The target was the cell division ATPase MinD.

Target sequence: MTRIVCVASGKGGVGKTTVVSNVATALTELDQNVVVIDSNMHTSNLGLHLGIPLYPITLQDVLKGKAKIKDALYHHPNGFRVVPADISLAKRMTVKPKQLMSVIYKLIGDADFILIDAMAGLGQEAMSAIEVADEMITVTNPELPALTDAFKLNKVADEVETHNLGVVVNRIKNEAYEFSIDGVKEFLNLPILGLVHEDKNVRKSIGNKEPVVTYKPGSKASREFRAIAETLIAGEYKKPKYSVGQRMLGWIK

Starting minibinder sequence: FEFGGMKVTRKDGRYVLTFSTPEDPERRRVIAPNADALIQLAEFVMRFDYGIDDEIIEEVKEELRQ

Backbone model:
């Protein structure tokens, strides 16, 4: 049965779109049929991460009734499908939950996972994406600004009764100013779905317009994104399989 | 230090915030990485979750810096 999962963050710049693109790739490697919906109506970056520059037909066209959903579904080389957002028109469109739901319902039964890349923050568009989903994932960083915004996001999500699967702690640098993973878990009162360390290959992959999972499959981040995908399928945290060298570096606090 | 449902301690070089929320009365215990992070986190909880006024928050922050 199709799982509708909103990937959300309370703050921009935490790497949410990187998480979405790589988890979609990893789920596809696990033989899941994945659709990614870009609901970032104002500041979309998903197309840049996926190497797809401009789309003739986008989510906005479907929401306005100007196109059918099948015409806004694009195949990514990694094997998942994408419903992109139109950056040029995002300023003038407010997405209501009912409109987004109507698009999602046309995809139910056609996918194992529908991942919604929500707009960052607590605005109406972010909340519409959260509300229409059955489940959500919170993406954050282990530092104060991201954590407090994630806390706010979680309280608002509770009000719309969407099940929060837990938190992906991204861009872990193991710096003195970072909260420990236990601290993040306690503060947010959420289970850990994944830990993704800062990895230079992620930035390189973004510059190469390709998810790191395919760009550099053996990288630390790639293994961590695969572990998130395994966690989503199993319903319980799956520890990444690190190399011996990676384990000796003590990557988890 | 205590303030409502929030407790702030600095023990053995650890900076600990304990608090609860209206939605979840079970107390959470968070170890902050440094004193400044502890103070900012306490401020956030007071402002956002408890609805405490700025003037009172600044008084509490001053006490925490001691």
């Amino acid at each position: 049965m199709t799982r509708i999962v909103c990937v959300a963050s309370g703050k921009g710049g935490v790497g949410k779109t990187t998480v979405v693109s790589n988890v979609a790739t990893a789920l596809t490697e696990l033989d899941q049929n994945v659709v990614v919906i870009d609901s970032n109506m104002h500041t979309s970056n998903l197309g840049l991460h996926l190497g797809i520059p401009l789309y003739p037909i986008t989510l906005q066209d479907v929401l306005k009734g100007k196109a059918k959903i099948k015409d806004a579904l694009y195949h990514h080389p990694n094997g998942f499908r994408v419903v992109p957002a139109d950056i040029s028109l995002a300023k003038r469109m407010t997405v209501k939950p009912k409109q987004l739901m109507s698009v999602i319902y046309k995809l139910i039964g056609d996918a194992d996972f529908i991942l919604i890349d929500a707009m960052a923050g607590l605005g109406q568009e972010a909340m519409s994406a959260i509300e229409v989903a059955d489940e959500m994932i919170t993406v954050t960083n282990p530092e104060l600004p991201a954590l407090t915004d994630a806390f706010k996001l979680n309280k608002v999500a509770d009000e719309v009764e969407t099940h929060n699967l837990g938190v992906v702690v991204n861009r872990i640098k193991n710096e003195a100013y970072e909260f420990s993973i236990d601290g993040v878990k306690e503060f947010l009162n959420l289970p850990i779905l994944g830990l993704v360390h800062e990895d230079k290959n992620v930035r390189k992959s973004i510059g190469n317009k390709e998810p790191v999972v395919t760009y550099k499959p053996g990288s630390k981040a790639s293994r961590e994104f695969r572990a998130i995908a395994e966690t989503l399928i199993a319903g319980e945290y799956k520890k990444p399989k690190y190399s011996v060298g990676q384990r000796m570096l003590g990557w988890i606090k | 230090f205590e303030f409502g449902g929030m407790k702030v301690t600095r023990k053995d070089g650890r900076y600990v915030l304990t608090f609860s929320t209206p939605e979840d009365p079970e107390r959470r215990r968070v170890i902050a990485p440094n004193a400044d992070a502890l103070i900012q986190l306490a401020e956030f909880v007071m402002r956002f979750d408890y609805g405490i006024d700025d003037e009172i928050i600044e008084e509490v922050k001053e006490e925490l810096r001691q």

All structures and binding effects described here were predicted by computation, not measured in experiments.

## Variant 1: positions 19 and 37

The first variant put valine in place of the binder's Phe19, a strand residue lying against target Phe151 and Phe187, and methionine in place of Ala37, a helix residue touching target Phe179. Predicted binding was greatly reduced. No reliable binding pose emerged, perhaps because valine could not fill the space left by the ring. The starting design remained the parent sequence, meaning the best so far and the basis for the next comparison.

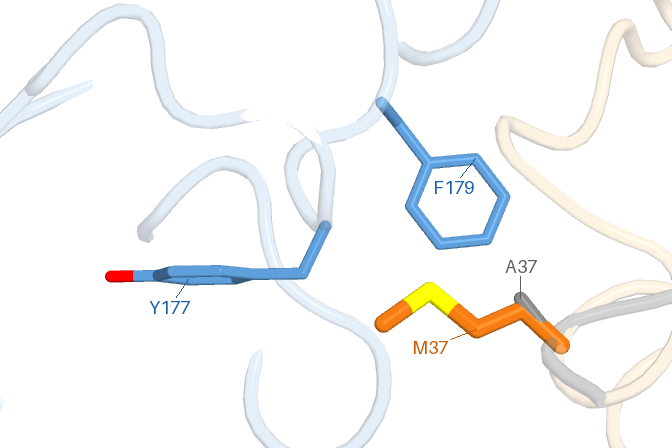
Methionine (orange) in place of binder Ala37 (gray), with target Tyr177 and Phe179 in blue. Dashes in these pictures mark polar contacts in a single prediction; the text counts only contacts that most of the models share.

## Variant 2: positions 29, 41 and 48

Next came glutamate in place of Arg29, whose backbone hydrogen-bonded to target Glu186. In the binder's helix, serine replaced Leu41, which touched target Leu144, Phe179 and Phe187, and methionine replaced Phe48, which touched target Phe151, Lys152 and Lys155. Together they were predicted to impair binding severely and were dropped. The binder's placement became uncertain, possibly because a small polar serine suited that hydrophobic patch poorly.

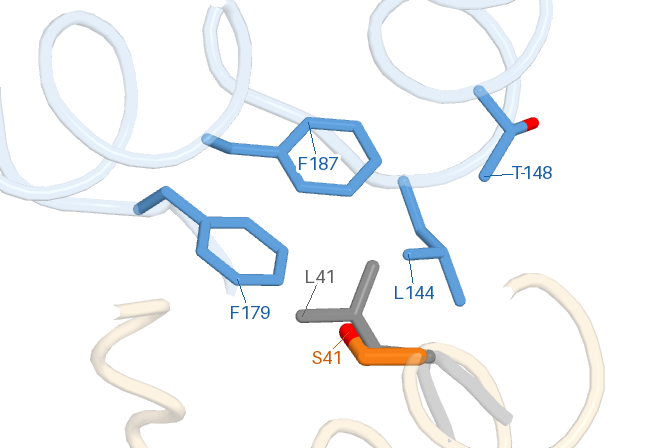
Serine in place of binder Leu41, overlaid on the parent's pose, with target Leu144, Thr148, Phe179 and Phe187.

## Variant 3: positions 24 and 48

Here arginine stood in place of Asp24, a loop residue hydrogen-bonded to target Asn189, and histidine in place of Phe48, beside target Phe151, Lys152 and Lys155. Predicted affinity was lower, so neither was kept. Arginine still touched Asn189 but without the hydrogen bond, while the smaller, more polar histidine ring held only Lys152. Either loss could have mattered.

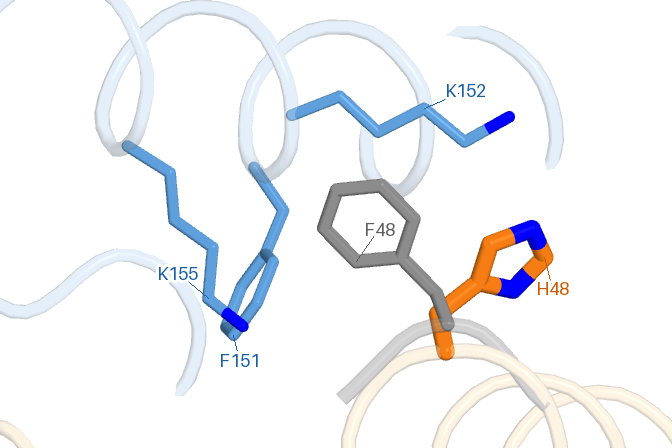
Histidine in place of binder Phe48, with target Phe151, Lys152 and Lys155.

## Variant 4: positions 7 and 31

Two binder strands changed, with glutamate in place of Lys7, which had no persistent target contact, and proline in place of Ile31, which grazed target Phe179. This pair was expected to enhance affinity greatly, and both entered the parent sequence. Proline now rested on target Gly183. Its compact ring plausibly fitted where glycine left the helix surface open, although the charge reversal at position 7 may also have contributed.

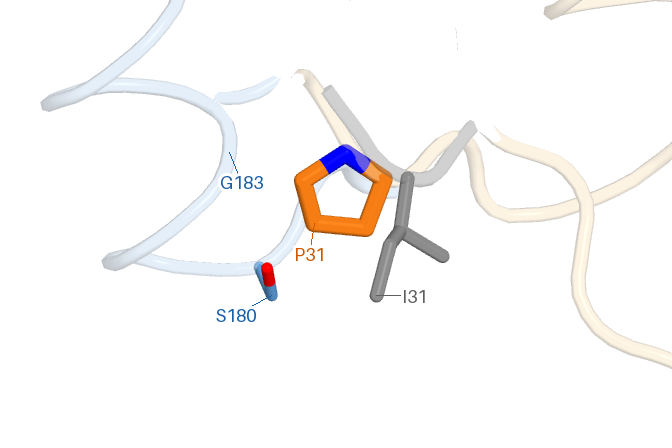
Proline in place of binder Ile31, with target Ser180 and Gly183.

## Variant 5: positions 37 and 41

The binder's helix received tryptophan in place of Ala37, next to target Phe179, and methionine in place of Leu41, against target Leu144, Phe179 and Phe187. Predicted affinity was much lower, and both were discarded. With no dependable pose to inspect, crowding by the bulky tryptophan was only a possible explanation.

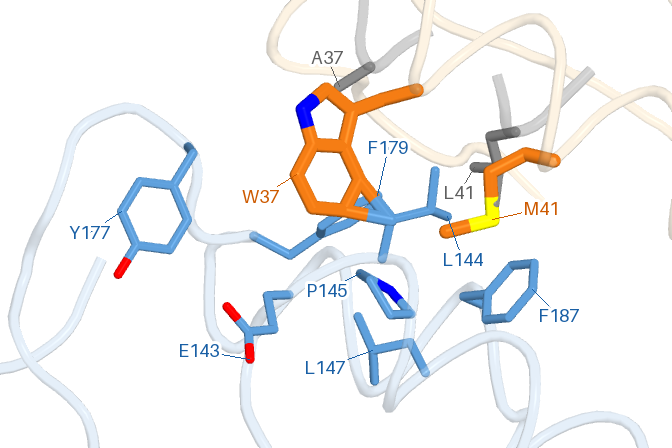
Methionine in place of binder Leu41 and tryptophan in place of Ala37, with target residues including Leu144, Tyr177, Phe179 and Phe187.

## Variant 6: positions 19 and 45

Tryptophan went in place of Phe19, which contacted target Phe151 and Phe187, and alanine in place of Val45, a helix residue that brushed target Phe187. The parent sequence stayed, as predicted binding was sharply reduced. Tryptophan kept only the Phe187 contact, and the salt bridge from binder Glu23 to target Lys155 disappeared. The larger ring may have displaced its neighbors.

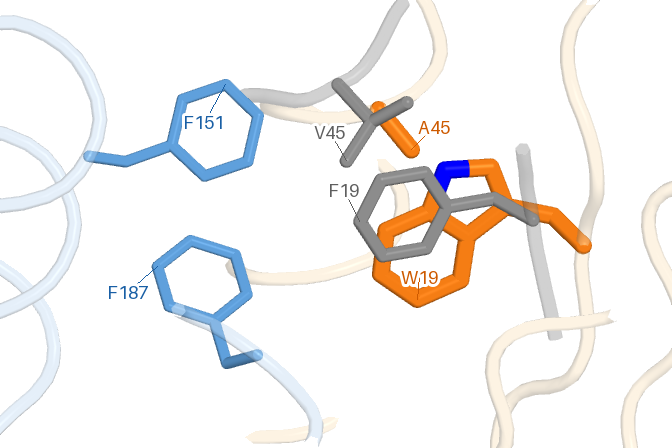
Tryptophan in place of binder Phe19 and alanine in place of Val45, with target Phe151 and Phe187.

## Variant 7: positions 28 and 37

The binder's strand residue Arg28 lay against target Glu186 and Asn189 and hydrogen-bonded to the backbone of target Phe187. Lysine took its place, alongside glycine in place of Ala37, by target Phe179. The combination was predicted to impair binding strongly and was set aside. Both new residues only skimmed the target. Lysine preserved the charge but lost the hydrogen bond, and flexible glycine may have loosened the helix.

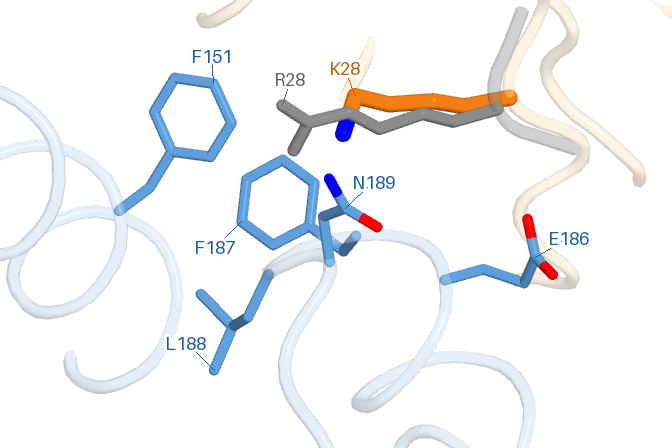
Lysine in place of binder Arg28, with target residues including Glu186, Phe187 and Asn189.

## Variant 8: positions 32 and 48

This variant had serine in place of Ala32, a loop residue on target Phe179, and tyrosine in place of Phe48, on target Phe151, Lys152 and Lys155. Each added just a hydroxyl, yet predicted affinity was far lower, and neither was retained. Serine scarcely reached Phe179, tyrosine lost Lys155, and binder Pro33 lost target Tyr177 and Glu178. The added polar groups may have disturbed a close hydrophobic fit.

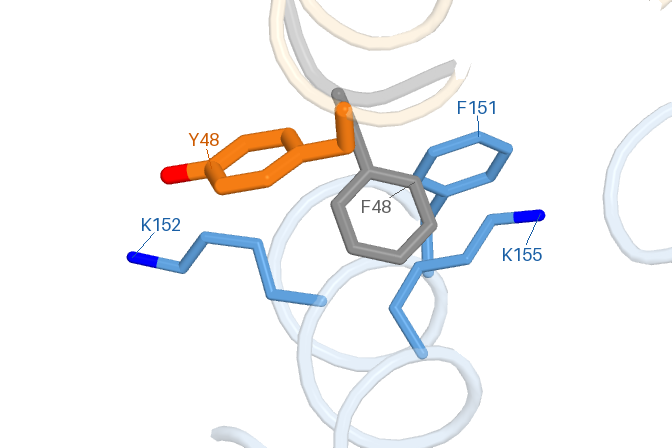
Tyrosine in place of binder Phe48, with the parent overlaid on the new pose beside target Phe151, Lys152 and Lys155.

## Variant 9: positions 28 and 33

Valine was tried in place of Arg28, the hydrogen-bond partner of target Phe187, with tyrosine in place of Pro33, a loop residue nestled against target Tyr177, Glu178 and Phe179. These replacements were expected to reduce affinity greatly and went no further. No trustworthy pose was found. Valine's side chain could not donate a hydrogen bond, and the loop may have needed proline's rigidity.

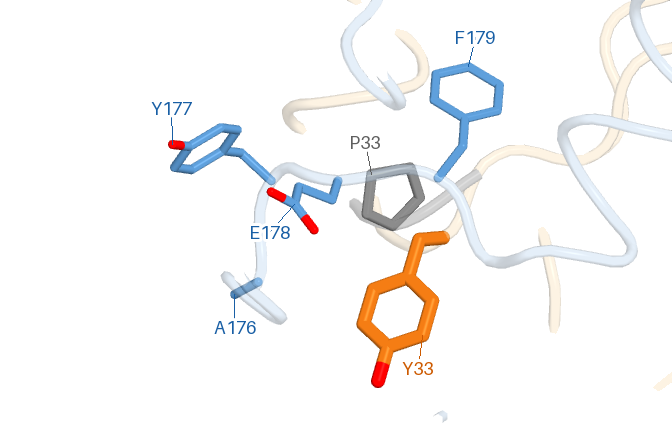
Tyrosine in place of binder Pro33, with target Ala176, Tyr177, Glu178 and Phe179.

## Variant 10: positions 41 and 48

Back in the helix, phenylalanine went in place of Leu41, which spanned target Leu144, Phe179 and Phe187, and glutamine in place of Phe48, which covered target Phe151, Lys152 and Lys155. Predicted binding was greatly reduced, leaving the parent sequence as it was. The new phenylalanine missed Phe179, and glutamine merely brushed the two lysines. Shape probably mattered at position 41, and a broad nonpolar face at 48.

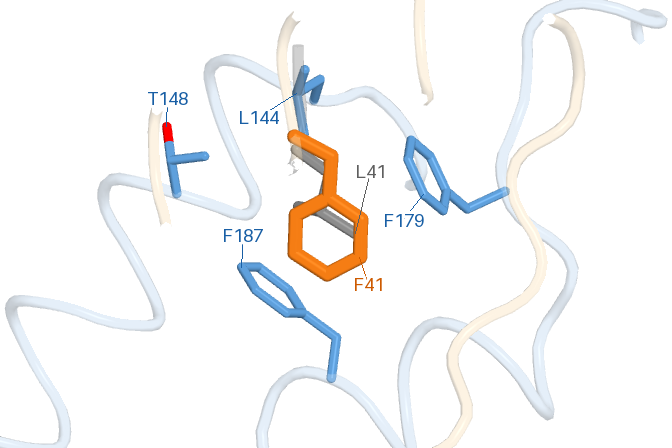
Phenylalanine in place of binder Leu41, with target Leu144, Thr148, Phe179 and Phe187.

## Variant 11: positions 30 and 48

Methionine in place of Val30, a strand residue on target Gly183, Glu186 and Phe187, was paired with histidine in place of Phe48, on target Phe151, Lys152 and Lys155. The pair was predicted to impair binding severely and was dropped. Methionine traded Glu186 for target Phe179, and histidine again held only Lys152. Binder Phe19, Pro31 and Ala32 also lost contacts, suggesting that the longer methionine wedged the surfaces apart.

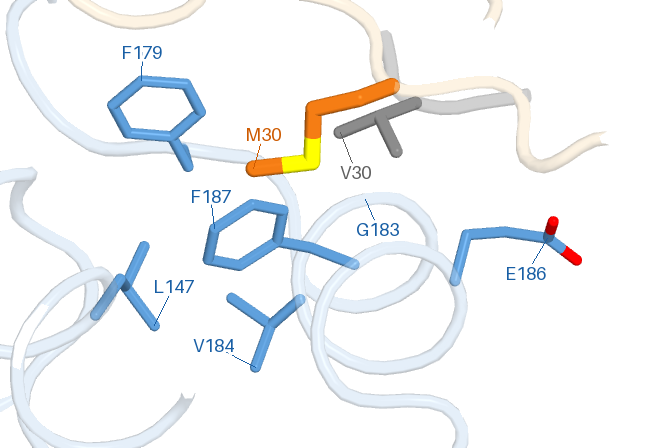
Methionine in place of binder Val30, with target residues including Phe179, Gly183, Glu186 and Phe187.

## Variant 12: positions 37 and 44

The helix then took aspartate in place of Ala37, beside target Phe179, and alanine in place of Phe44, which reached target Thr148, Phe151, Lys152 and Phe187. Predicted affinity was lower, and neither carried forward. Aspartate added a contact with target Leu144, but alanine lost Lys152 and Phe187, and binder Glu23 and Arg28 lost their salt bridge and hydrogen bond, respectively. Removing the ring likely left a gap.

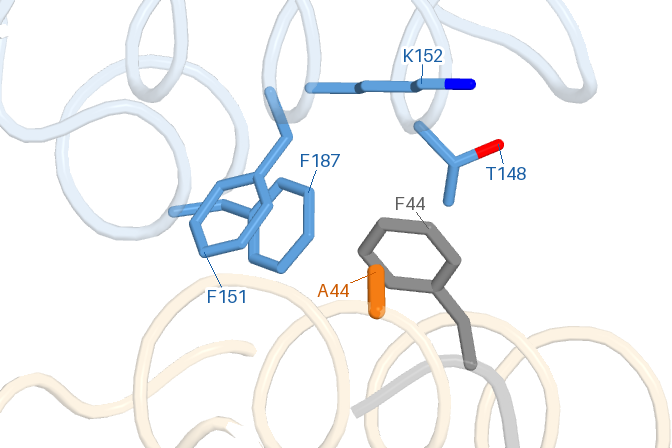
Alanine in place of binder Phe44, with target Thr148, Phe151, Lys152 and Phe187.

## Variant 13: positions 31 and 48

Isoleucine returned in place of Pro31, which sat on target Gly183, and also went in place of Phe48, on target Phe151, Lys152 and Lys155. This was expected to reduce affinity, so the parent sequence stood. The Gly183 contact vanished, and position 48 kept only Lys155. That fitted a useful role for proline, though the missing aromatic ring could equally have explained it.

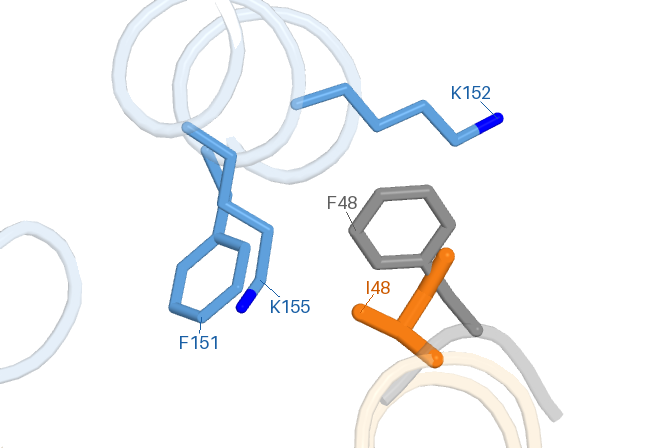
Isoleucine in place of binder Phe48, with target Phe151, Lys152 and Lys155.

## Variant 14: positions 22 and 28

Tyrosine in place of Pro22, a loop residue grazing target Lys155, accompanied lysine in place of Arg28, which engaged target Glu186, Phe187 and Asn189. Predicted binding was reduced, and both were left behind. Tyrosine found no lasting partner, and lysine touched only Asn189. As in variant 7, positive charge alone seemed a poor substitute for arginine's flat, hydrogen-bonding guanidinium group.

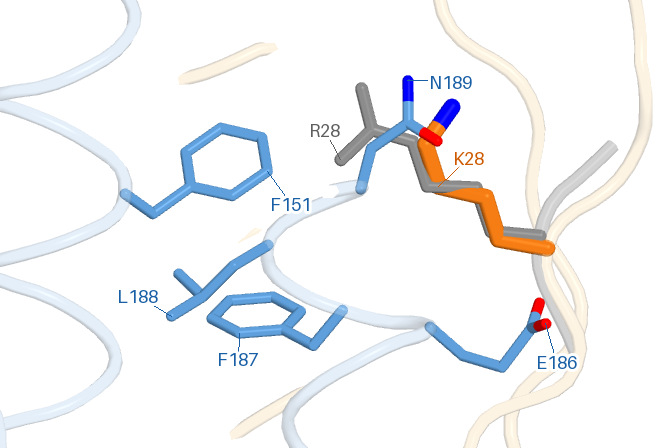
Lysine in place of binder Arg28, with target Phe151, Glu186, Phe187, Leu188 and Asn189.

## Variant 15: positions 3, 26 and 37

Valine went in place of both Phe3, in a strand, and Glu26, in a loop, neither of which consistently touched the target. Leucine went in place of Ala37, on target Phe179. Predicted binding was improved, and all three joined the parent sequence. The valines made no stable contacts, while leucine exchanged Phe179 for target Leu144 and Tyr177. Its branched shape may have fitted there better than methionine or tryptophan, but no replacement at position 37 was tested alone.

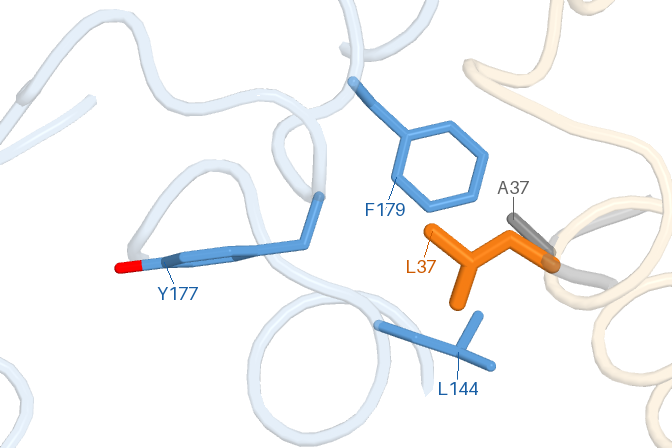
Leucine in place of binder Ala37, with target Leu144, Tyr177 and Phe179.

## Variant 16: positions 21 and 28

Aspartate stood in place of Thr21, a loop residue against target Lys155, and isoleucine in place of Arg28, against target Glu186, Phe187 and Asn189. Predicted affinity was much lower, and the variant was discarded. The binder could not be placed reliably. Any attraction between aspartate and Lys155 was perhaps outweighed by losing arginine's hydrogen bond.

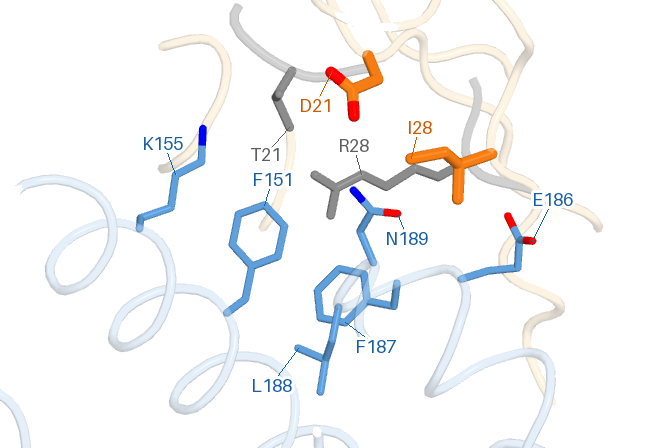
Isoleucine in place of binder Arg28 and aspartate in place of Thr21, overlaid on the parent's pose, with target residues including Lys155, Glu186, Phe187 and Asn189.

## Variant 17: positions 33, 41 and 44

This variant put valine in place of Pro33, along target Tyr177 to Phe179. It also had phenylalanine in place of Leu41 and tryptophan in place of Phe44, two helix residues that shared target Phe187. The set was predicted to impair binding greatly and was not kept. No convincing pose remained, possibly because two enlarged neighbors overfilled the same patch.

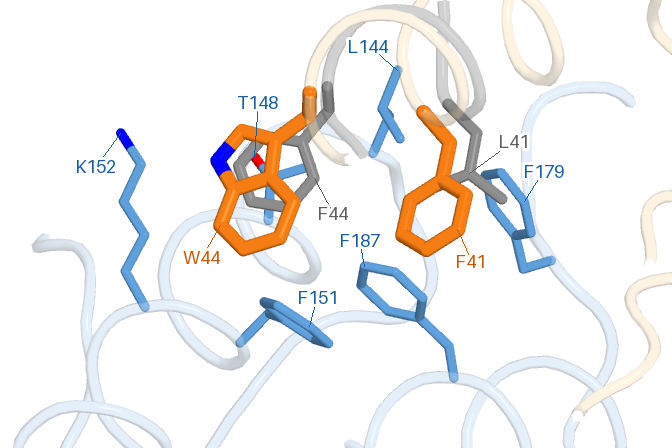
Tryptophan in place of binder Phe44 and phenylalanine in place of Leu41, overlaid on the parent's pose, with target residues including Leu144, Phe151, Phe179 and Phe187.

## Variant 18: positions 49 and 66

Valine went in place of Asp49, a helix residue that touched target Phe151 and formed a salt bridge with target Lys155. Arginine went in place of the terminal Gln66, which had no regular target partner. Predicted affinity was higher, and both were kept. Valine retained Phe151 without the salt bridge, and arginine gained no lasting contact. A nonpolar neighbor may have suited Phe151 better while binder Glu23 still paired with Lys155, though the contacts alone did not explain the gain.

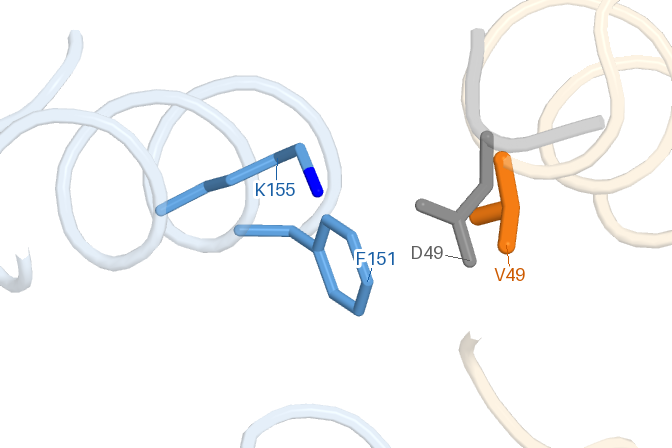
Valine in place of binder Asp49, with target Phe151 and Lys155.

## The resulting design

Variant 18 was the best overall, with a confidently modelled interface and much higher predicted affinity than the start. It carried the new residues Val3, Glu7, Val26, Pro31, Leu37, Val49 and Arg66.

Final sequence: FEVGGMEVTRKDGRYVLTFSTPEDPVRRRVPAPNADLLIQLAEFVMRFVYGIDDEIIEEVKEELRR

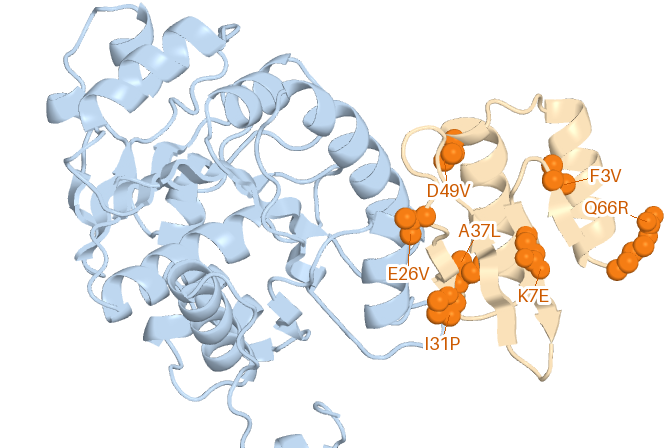
The final complex, with the target pale blue, the binder pale orange and the side chains that differed from the start as orange spheres.

So what did MinD want from a binder? The predictions favored a closely fitted hydrophobic surface over target Leu144, Phe151, Phe179 and Phe187. On the binder, that meant phenylalanines at 19, 44 and 48, leucine at 41, and compact Val30, Ala32 and Pro33. Polar support came from binder Arg28 bonding to the target Phe187 backbone, the Arg29 backbone bonding to target Glu186, and Glu23 pairing with target Lys155. Proline at 31, leucine at 37 and valine at 49 accompanied the predicted gains, though always alongside other replacements.

With the same caution, the predictions disfavored larger rings at 19, 37, 41 or 44, smaller or more polar side chains at the main hydrophobic positions, and every substitute tried for Arg28, Pro33 or Phe48, even chemically similar ones.